Student: The target is the MGS-like domain of the carbamoyl phosphate synthase large chain from Pediococcus pentosaceus.

Target sequence: MHMPDHGKVLITVKDEDKGEAIDFARRFWELGYQLVATKGTAQTLAAHGLKVETVGKMTEENNIVDRIHDHRIQMVINTISDSTTSAADGIKIRSTALTYGVPLFTALDTVDAILQVLESQAFTTLHL

Starting minibinder: DDGISFEEHERRALSMLKILLKFFREGKDEKIYLKMMSLFFKFLFNGDMEAYKEFEKIAKKIQ

Predicted structure:
Amino acid sequence: MHMPDHGKVLITVKDEDKGEAIDFARRFWELGYQLVATKGTAQTLAAHGLKVETVGKMTEENNIVDRIHDHRIQMVINTISDSTTSAADGIKIRSTALTYGVPLFTALDTVDAILQVLESQAFTTLHL
Amino acid sequence: DDGISFEEHERRALSMLKILLKFFREGKDEKIYLKMMSLFFKFLFNGDMEAYKEFEKIAKKIQ
């Protein structure tokens, strides 16, 4: 199976990247992925008309470990690097992704590249 | 820790993606493109190191 069936993409990005995250999230959604995001990112995505599930804080029940496993997270996009408040959540998300072997990307050009490859497969299927 | 690091996995993924996109844009053999894409996804999602090695072998031949 080349593409996960209706898997989820977890998106958590710093404020500077939220504009690009809207484009990426829409493209993942159009490819059939469900969207999961941390609160600030989720608010931005929802404000732009995207259906997105908000992931709870790490101190809550159904922590990131459970959500990654139970919600079929296929990919994590995490550009939060240095903010002290956001860094704690970013560190936990990264460590959880590593524990469960979920691919994690920290660079937006890599995300754009993977979207282009995924879209190339969808384009080929639609025109056959 | 004992496998490749998250940073190395991301670096390899980006390198593979650049090769895939170049090959796709050149519009050559669609069969080869689809095979390389399948190997990329096995590496990306399953950590399949055999798929990574096969991808590299094919990429070397088409350069």

Tutor: All structures and binding outcomes here are computed predictions, not measurements.

Student: Binder F6 rests against target L98, L104 and T106. What is your best estimate: does F6P strengthen, weaken or preserve binding?

Tutor: Preserves it, by this prediction, so the starting design remains the current lead. Proline keeps only the L98 contact, which suggests the ring's wider reach is dispensable.

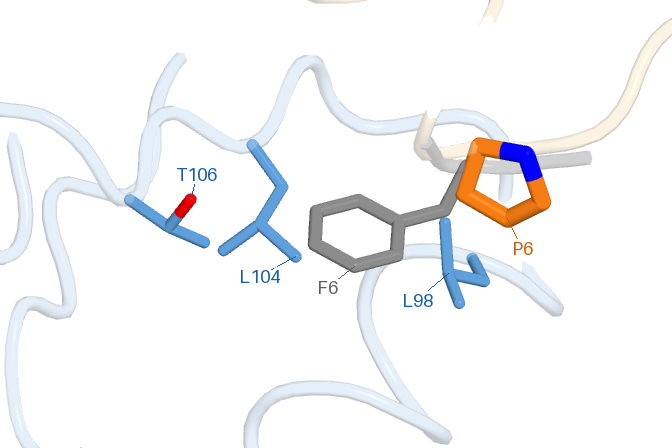
F6P beside target L98, L104 and T106, with the old side chain gray, the new one orange and target residues blue. The close-ups each come from a single predicted structure, whose polar contacts are dashed; the text counts only contacts that most of the models share.

Student: Binder L44 touches target P103 and F105. Does L44M compromise binding relative to the current lead?

Tutor: Yes, it is predicted to, so leucine stays. Methionine reaches the same partners, but contacts with target L104, T110 and I114 disappear elsewhere. Branched leucine may seat the helices better.

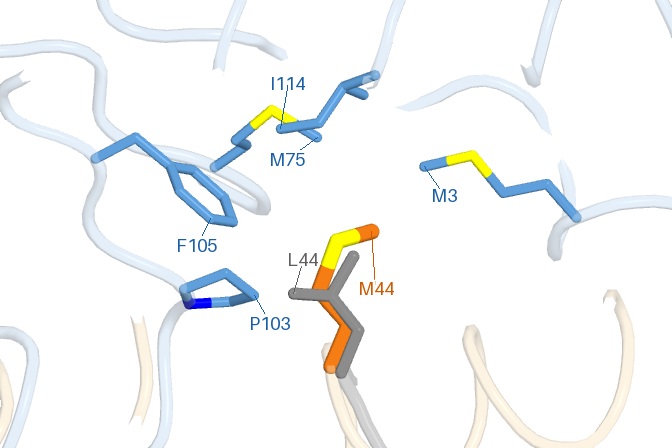
L44M among target M75, P103, F105 and I114.

Student: Binder L21 meets target A113, Q116 and V117, while S38 has no stable partner. Where does the L21D, S38L mutant land?

Tutor: Far below the current lead in predicted binding, with no reliable placement on the target. Burying a charge against a largely nonpolar patch is a likely cause, though the two edits aren't separated.

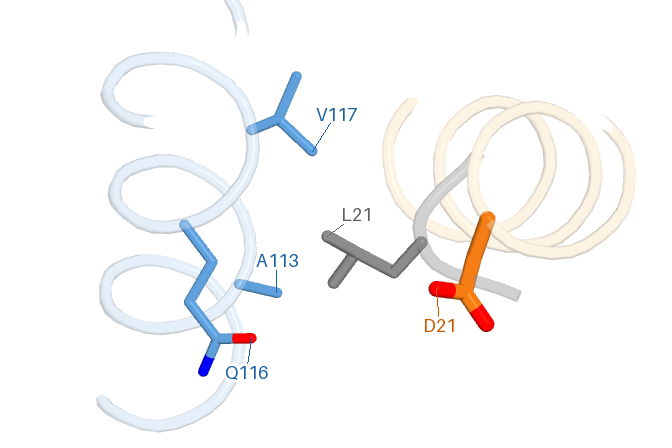
L21D with target A113, Q116 and V117.

Student: Binder Y33 hydrogen-bonds to target S120, and M37 touches target V117 and Q121. Are Y33F and M37V, together with F6P again, a help, a hindrance or neither?

Tutor: A predicted help, and all three enter the current lead. F33 gives up the hydrogen bond but lies against S120 and T124, V37 keeps both partners, and P6 touches L98. Binder F24 gains target F123, and binder L34 gains T124 and L128. Since F6P alone is neutral, the smaller residues at 33 and 37 may let this end settle closer.

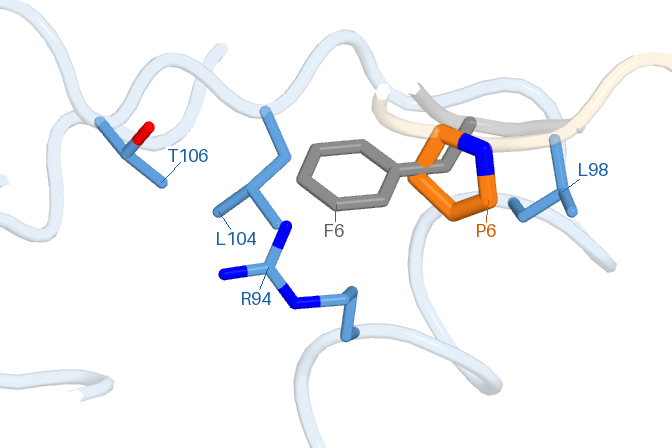
F6P near target R94, L98, L104 and T106.

Student: Binder F24 contacts target S120 and F123, V37 contacts V117 and Q121, and F45 contacts M75 and P103. True or false: F24L, V37A and F45Y together would favor binding.

Tutor: False; they are predicted to disfavor it strongly. L24 loses F123, A37 only grazes its partners, and Y45 hydrogen-bonds to the target's Q74 backbone. Binder E10 gains a salt bridge to target R94 but loses its bonds to T106. The losses may add up, with no single edit clearly responsible.

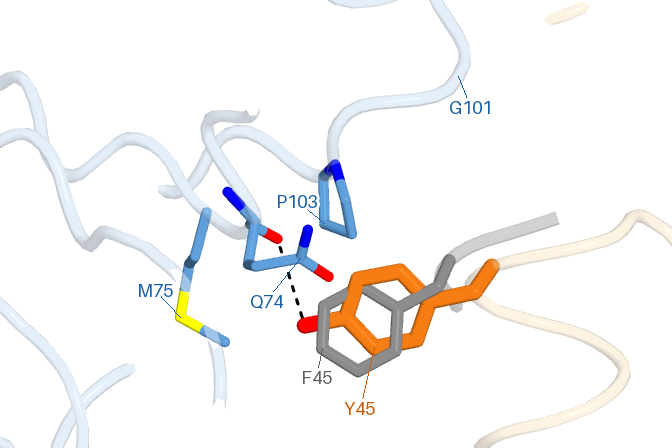
F45Y beside target Q74, M75 and P103.

Student: Binder V37 sits against target V117 and Q121. Does V37L weaken binding?

Tutor: Yes, greatly, in the prediction. Leucine keeps only Q121, and binder E10 and F45 lose target A107 and M75 respectively. Its shape probably fits poorly here and shifts the binder.

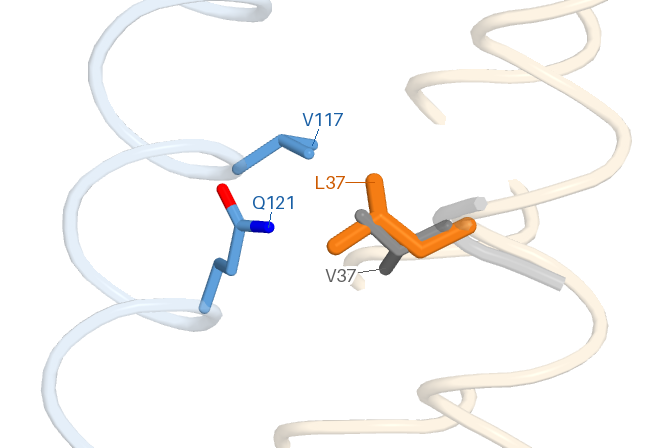
V37L with target V117 and Q121.

Student: Binder P6 touches target L98, F24 touches S120 and F123, and E30 touches T124 and L128. Do P6D, F24Y and E30I strengthen, weaken or preserve binding?

Tutor: Weaken it, by this prediction. D6 retains L98, but Y24 loses F123 and I30 hardly reaches its partners. Looser packing on the target's C-terminal end may explain it, though the edits' shares are unknown.

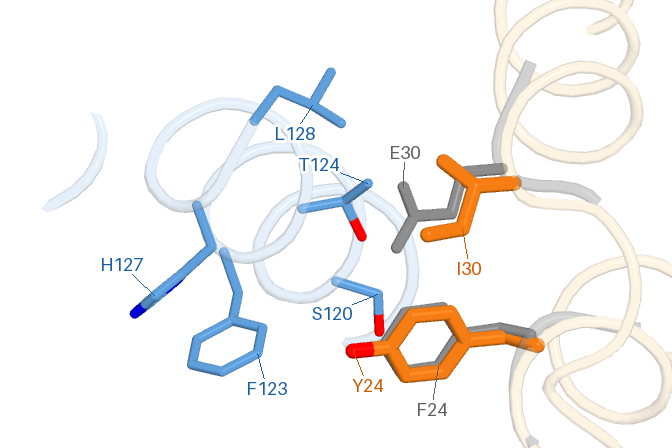
F24Y and E30I near target S120, F123, T124 and L128.

Student: Binder E10 lies against target F105 and hydrogen-bonds to the T106 side chain and the T106 and A107 backbone. Binder L14 touches target T110. Do E10R and L14Q compromise binding?

Tutor: Yes, severely, by prediction, and no dependable bound arrangement emerges. Arginine cannot replace glutamate as a hydrogen-bond acceptor, and glutamine makes a nonpolar contact polar. Either could be responsible.

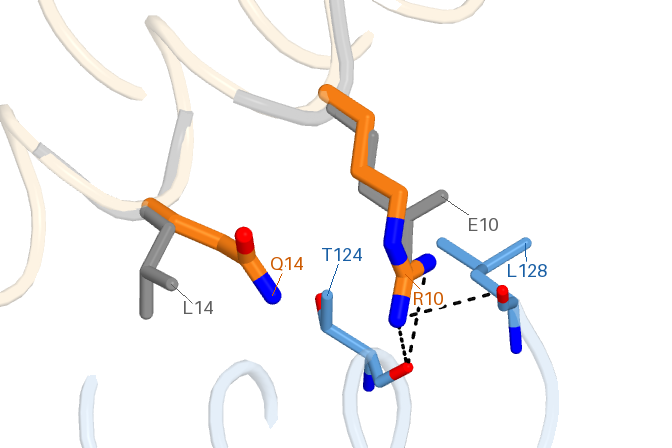
E10R and L14Q, with the old binder overlaid on the new pose and target T124 and L128 drawn.

Student: Binder P6 contacts target L98, and L17 nestles among target A113, I114 and V117. Where does the P6Q, L17K mutant land?

Tutor: Far below the current lead in predicted binding, and its position on the target is uncertain. Position 6 accepts both phenylalanine and proline, so I mainly suspect lysine's charge in a hydrophobic patch.

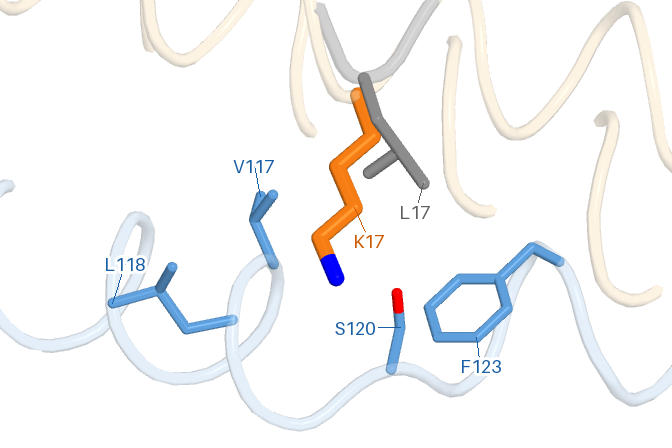
L17K, with the old binder overlaid on the new pose and target V117, L118, S120 and F123 drawn.

Student: Binder E30 touches target T124 and L128. What is your verdict on E30P: help, hindrance or neither?

Tutor: A help to predicted binding, and it joins the current lead. Proline touches only L128, so the contacts don't explain the gain. It may steady the beginning of the second helix, where proline is often comfortable.

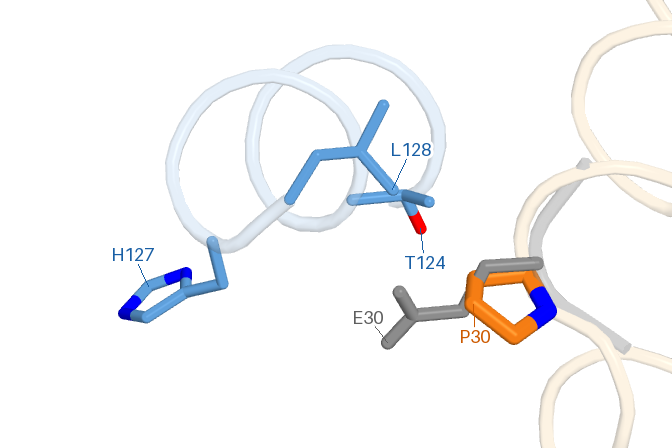
E30P beside target T124, H127 and L128.

Student: Binder P30 now rests on target L128. True or false: P30F would favor binding.

Tutor: False; it is expected to disfavor it. Phenylalanine touches T124 instead, while binder F24 and F33 lose target F123 and T124. The ring may displace its neighbors, and any stiffening from proline is gone.

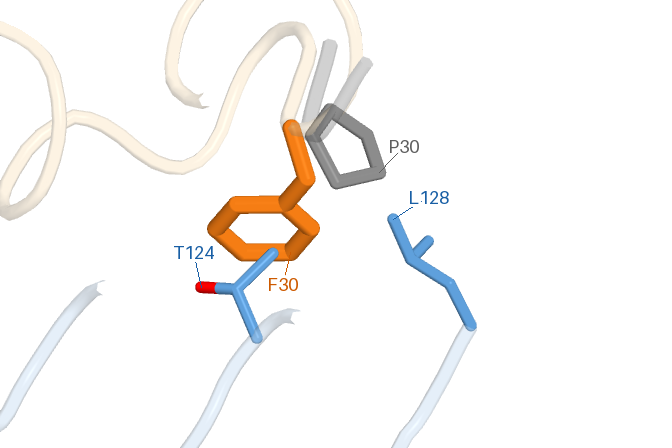
P30F with target T124 and L128.

Student: Binder F41 meets target L118, and F45 meets target M75 and P103. Do F41N and F45M weaken binding?

Tutor: No, modelled binding looks unaffected, and the current lead stands. N41 just brushes Q121, M45 touches Q74 and P103, and binder E10 gains a bond to the target's A107 backbone. Neither ring seems essential.

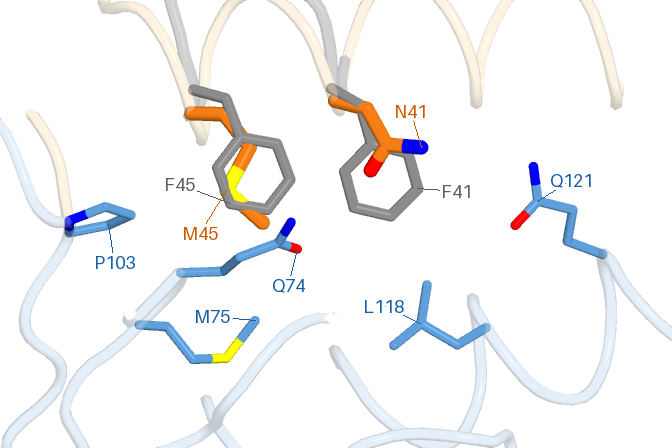
F41N and F45M among target Q74, M75, P103, L118 and Q121.

Student: Binder D1 and E26 have no lasting target contacts, while F41 touches target L118. Do D1N, E26Q and F41L strengthen, weaken or preserve binding?

Tutor: Strengthen it slightly, by this prediction, so all three carry forward. L41 keeps L118, N1 grazes target L98, and Q26 stays free. Binder E10 regains its bond to target A107. Leucine seems sufficient at 41, but the small gain can't be assigned to one edit.

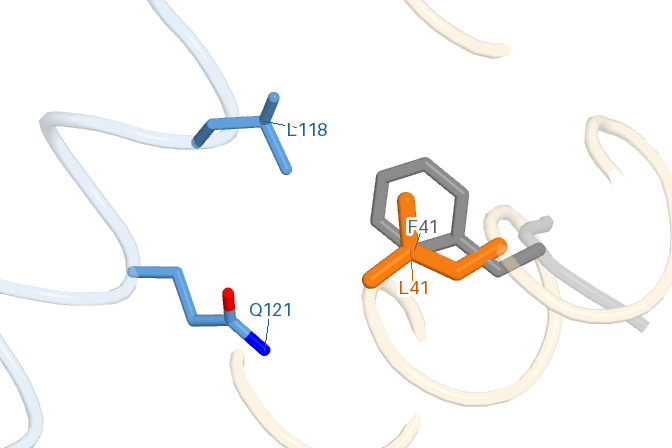
F41L beside target L118 and Q121.

Student: Binder L17 contacts target A113, I114 and V117, while I32 has no regular partner. Do L17A and I32L compromise binding?

Tutor: No, they are a predicted improvement, and this mutant becomes the current lead. A17 touches only A113, and L32 stays off the interface. Binder E10 gains target T110, and binder F40 gains V117. Alanine may allow a closer approach, though leucine at 32 could also stabilize its helix.

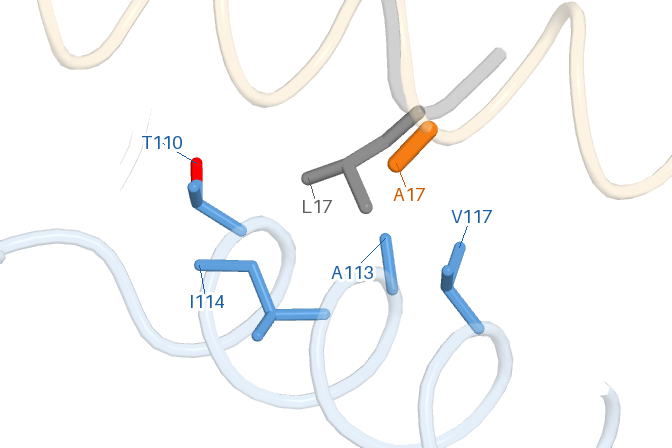
L17A among target T110, A113, I114 and V117.

Student: Binder E7 forms a salt bridge with target R94, and H9 leans on target F105. Where does the E7L, H9L mutant land?

Tutor: On par in predicted binding, so neither edit is kept. The bridge goes and L9 scarcely reaches F105, while binder L44 and F45 pick up target P103. The bridge may be worth little, or the new packing may compensate.

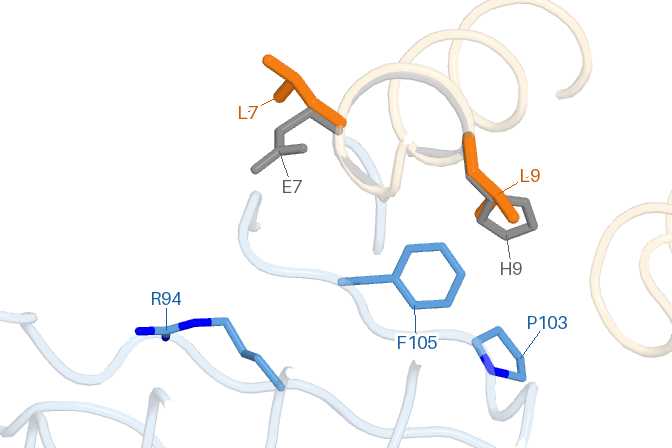
E7L and H9L near target R94, P103 and F105.

Student: Binder E7 pairs with target R94, L34 touches Q121, T124 and L128, and F45 touches Q74 and M75. Are E7I, L34I and F45Y a help, a hindrance or neither?

Tutor: Neither, really, by prediction, so the current lead holds. I7 loses the bridge and I34 loses L128. Y45 keeps M75 and hydrogen-bonds to the target's Y33. These positions appear tolerant, although opposing effects could cancel.

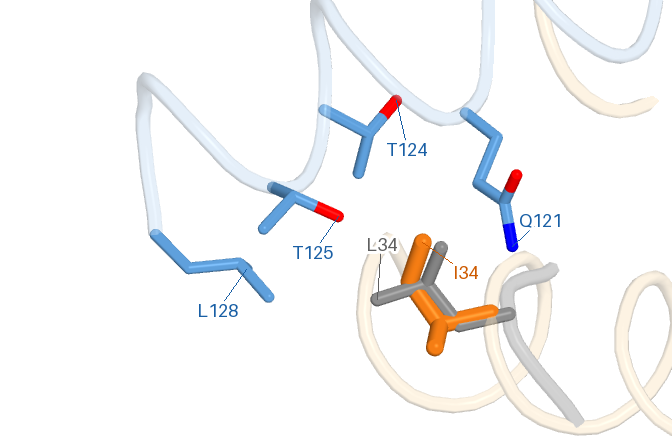
L34I with target Q121, T124, T125 and L128.

Student: Binder V37 still contacts target V117 and Q121. True or false: V37H would favor binding.

Tutor: False; it is predicted to disfavor it. Histidine keeps both partners and adds a hydrogen bond to the V117 backbone, but binder L34 and L41 lose target Q121 and L118. Accommodating the ring probably costs more than the bond returns.

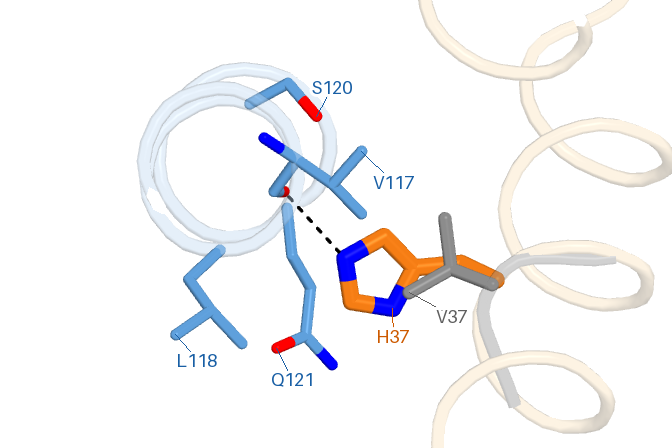
V37H among target V117, L118, S120 and Q121.

Student: Binder G3 and I4 lie in a loop without persistent target contacts, and H9 touches target F105. Do G3P, I4V and H9L weaken binding?

Tutor: No, computed binding looks unaffected, and the current lead is unchanged. P3 and V4 remain unengaged, while L9 shifts to target P103, perhaps trading one modest contact for another.

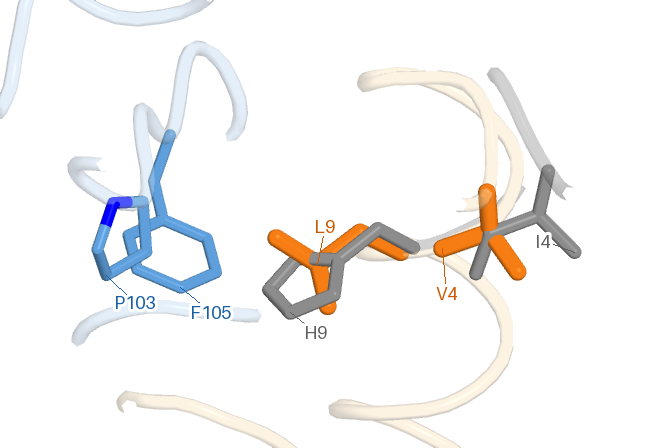
H9L and I4V with target P103 and F105.

Student: With binder V37 against target V117 and Q121, does V37A alone strengthen, weaken or preserve binding?

Tutor: Preserves it, by this prediction, so valine stays. Alanine keeps only Q121, which binder F33 now also reaches. The site seems to tolerate shrinking better than enlargement. That points toward F24L or the combination in the earlier F24L, V37A, F45Y mutant, although the background differs.

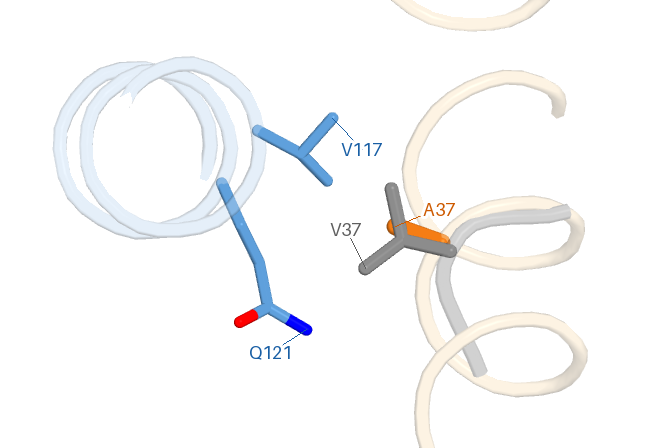
V37A beside target V117 and Q121.

Student: Which design ranks best overall?

Tutor: The one carrying D1N, F6P, L17A, E26Q, E30P, I32L, Y33F, M37V and F41L. Its predicted binding is far better than the start's, with a confidently modelled interface.

Its sequence is: NDGISPEEHERRALSMAKILLKFFRQGKDPKLFLKMVSLFLKFLFNGDMEAYKEFEKIAKKIQ

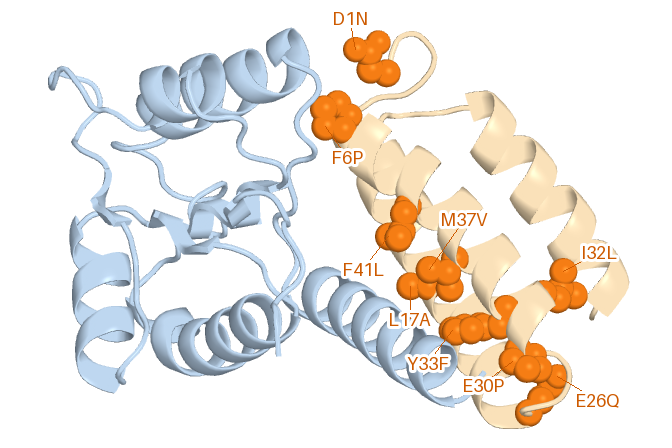
The final complex, with the target pale blue, the binder pale orange and side chains that differ from the start as orange spheres.

Student: What does this target want from a binder?

Tutor: The predictions favor a nonpolar face along the target helix from T110 to T124, supplied by binder L14, A17, L20, L21, F24, F33, L34, V37, F40 and L41. Beside it, binder E10 hydrogen-bonds to target T106 and A107, and L44 covers target F105.

On the binder, they favor valine or alanine at 37, proline at 30 and leucine over methionine at 44. Combined edits also support alanine at 17 and phenylalanine at 24 and 33, less certainly. Positions 6, 7, 9, 41 and 45 look more forgiving.

They argue against leucine or histidine at 37 and phenylalanine at 30. Charges at 17 or 21, and arginine at 10 with glutamine at 14, also look best avoided, though that evidence comes from paired edits.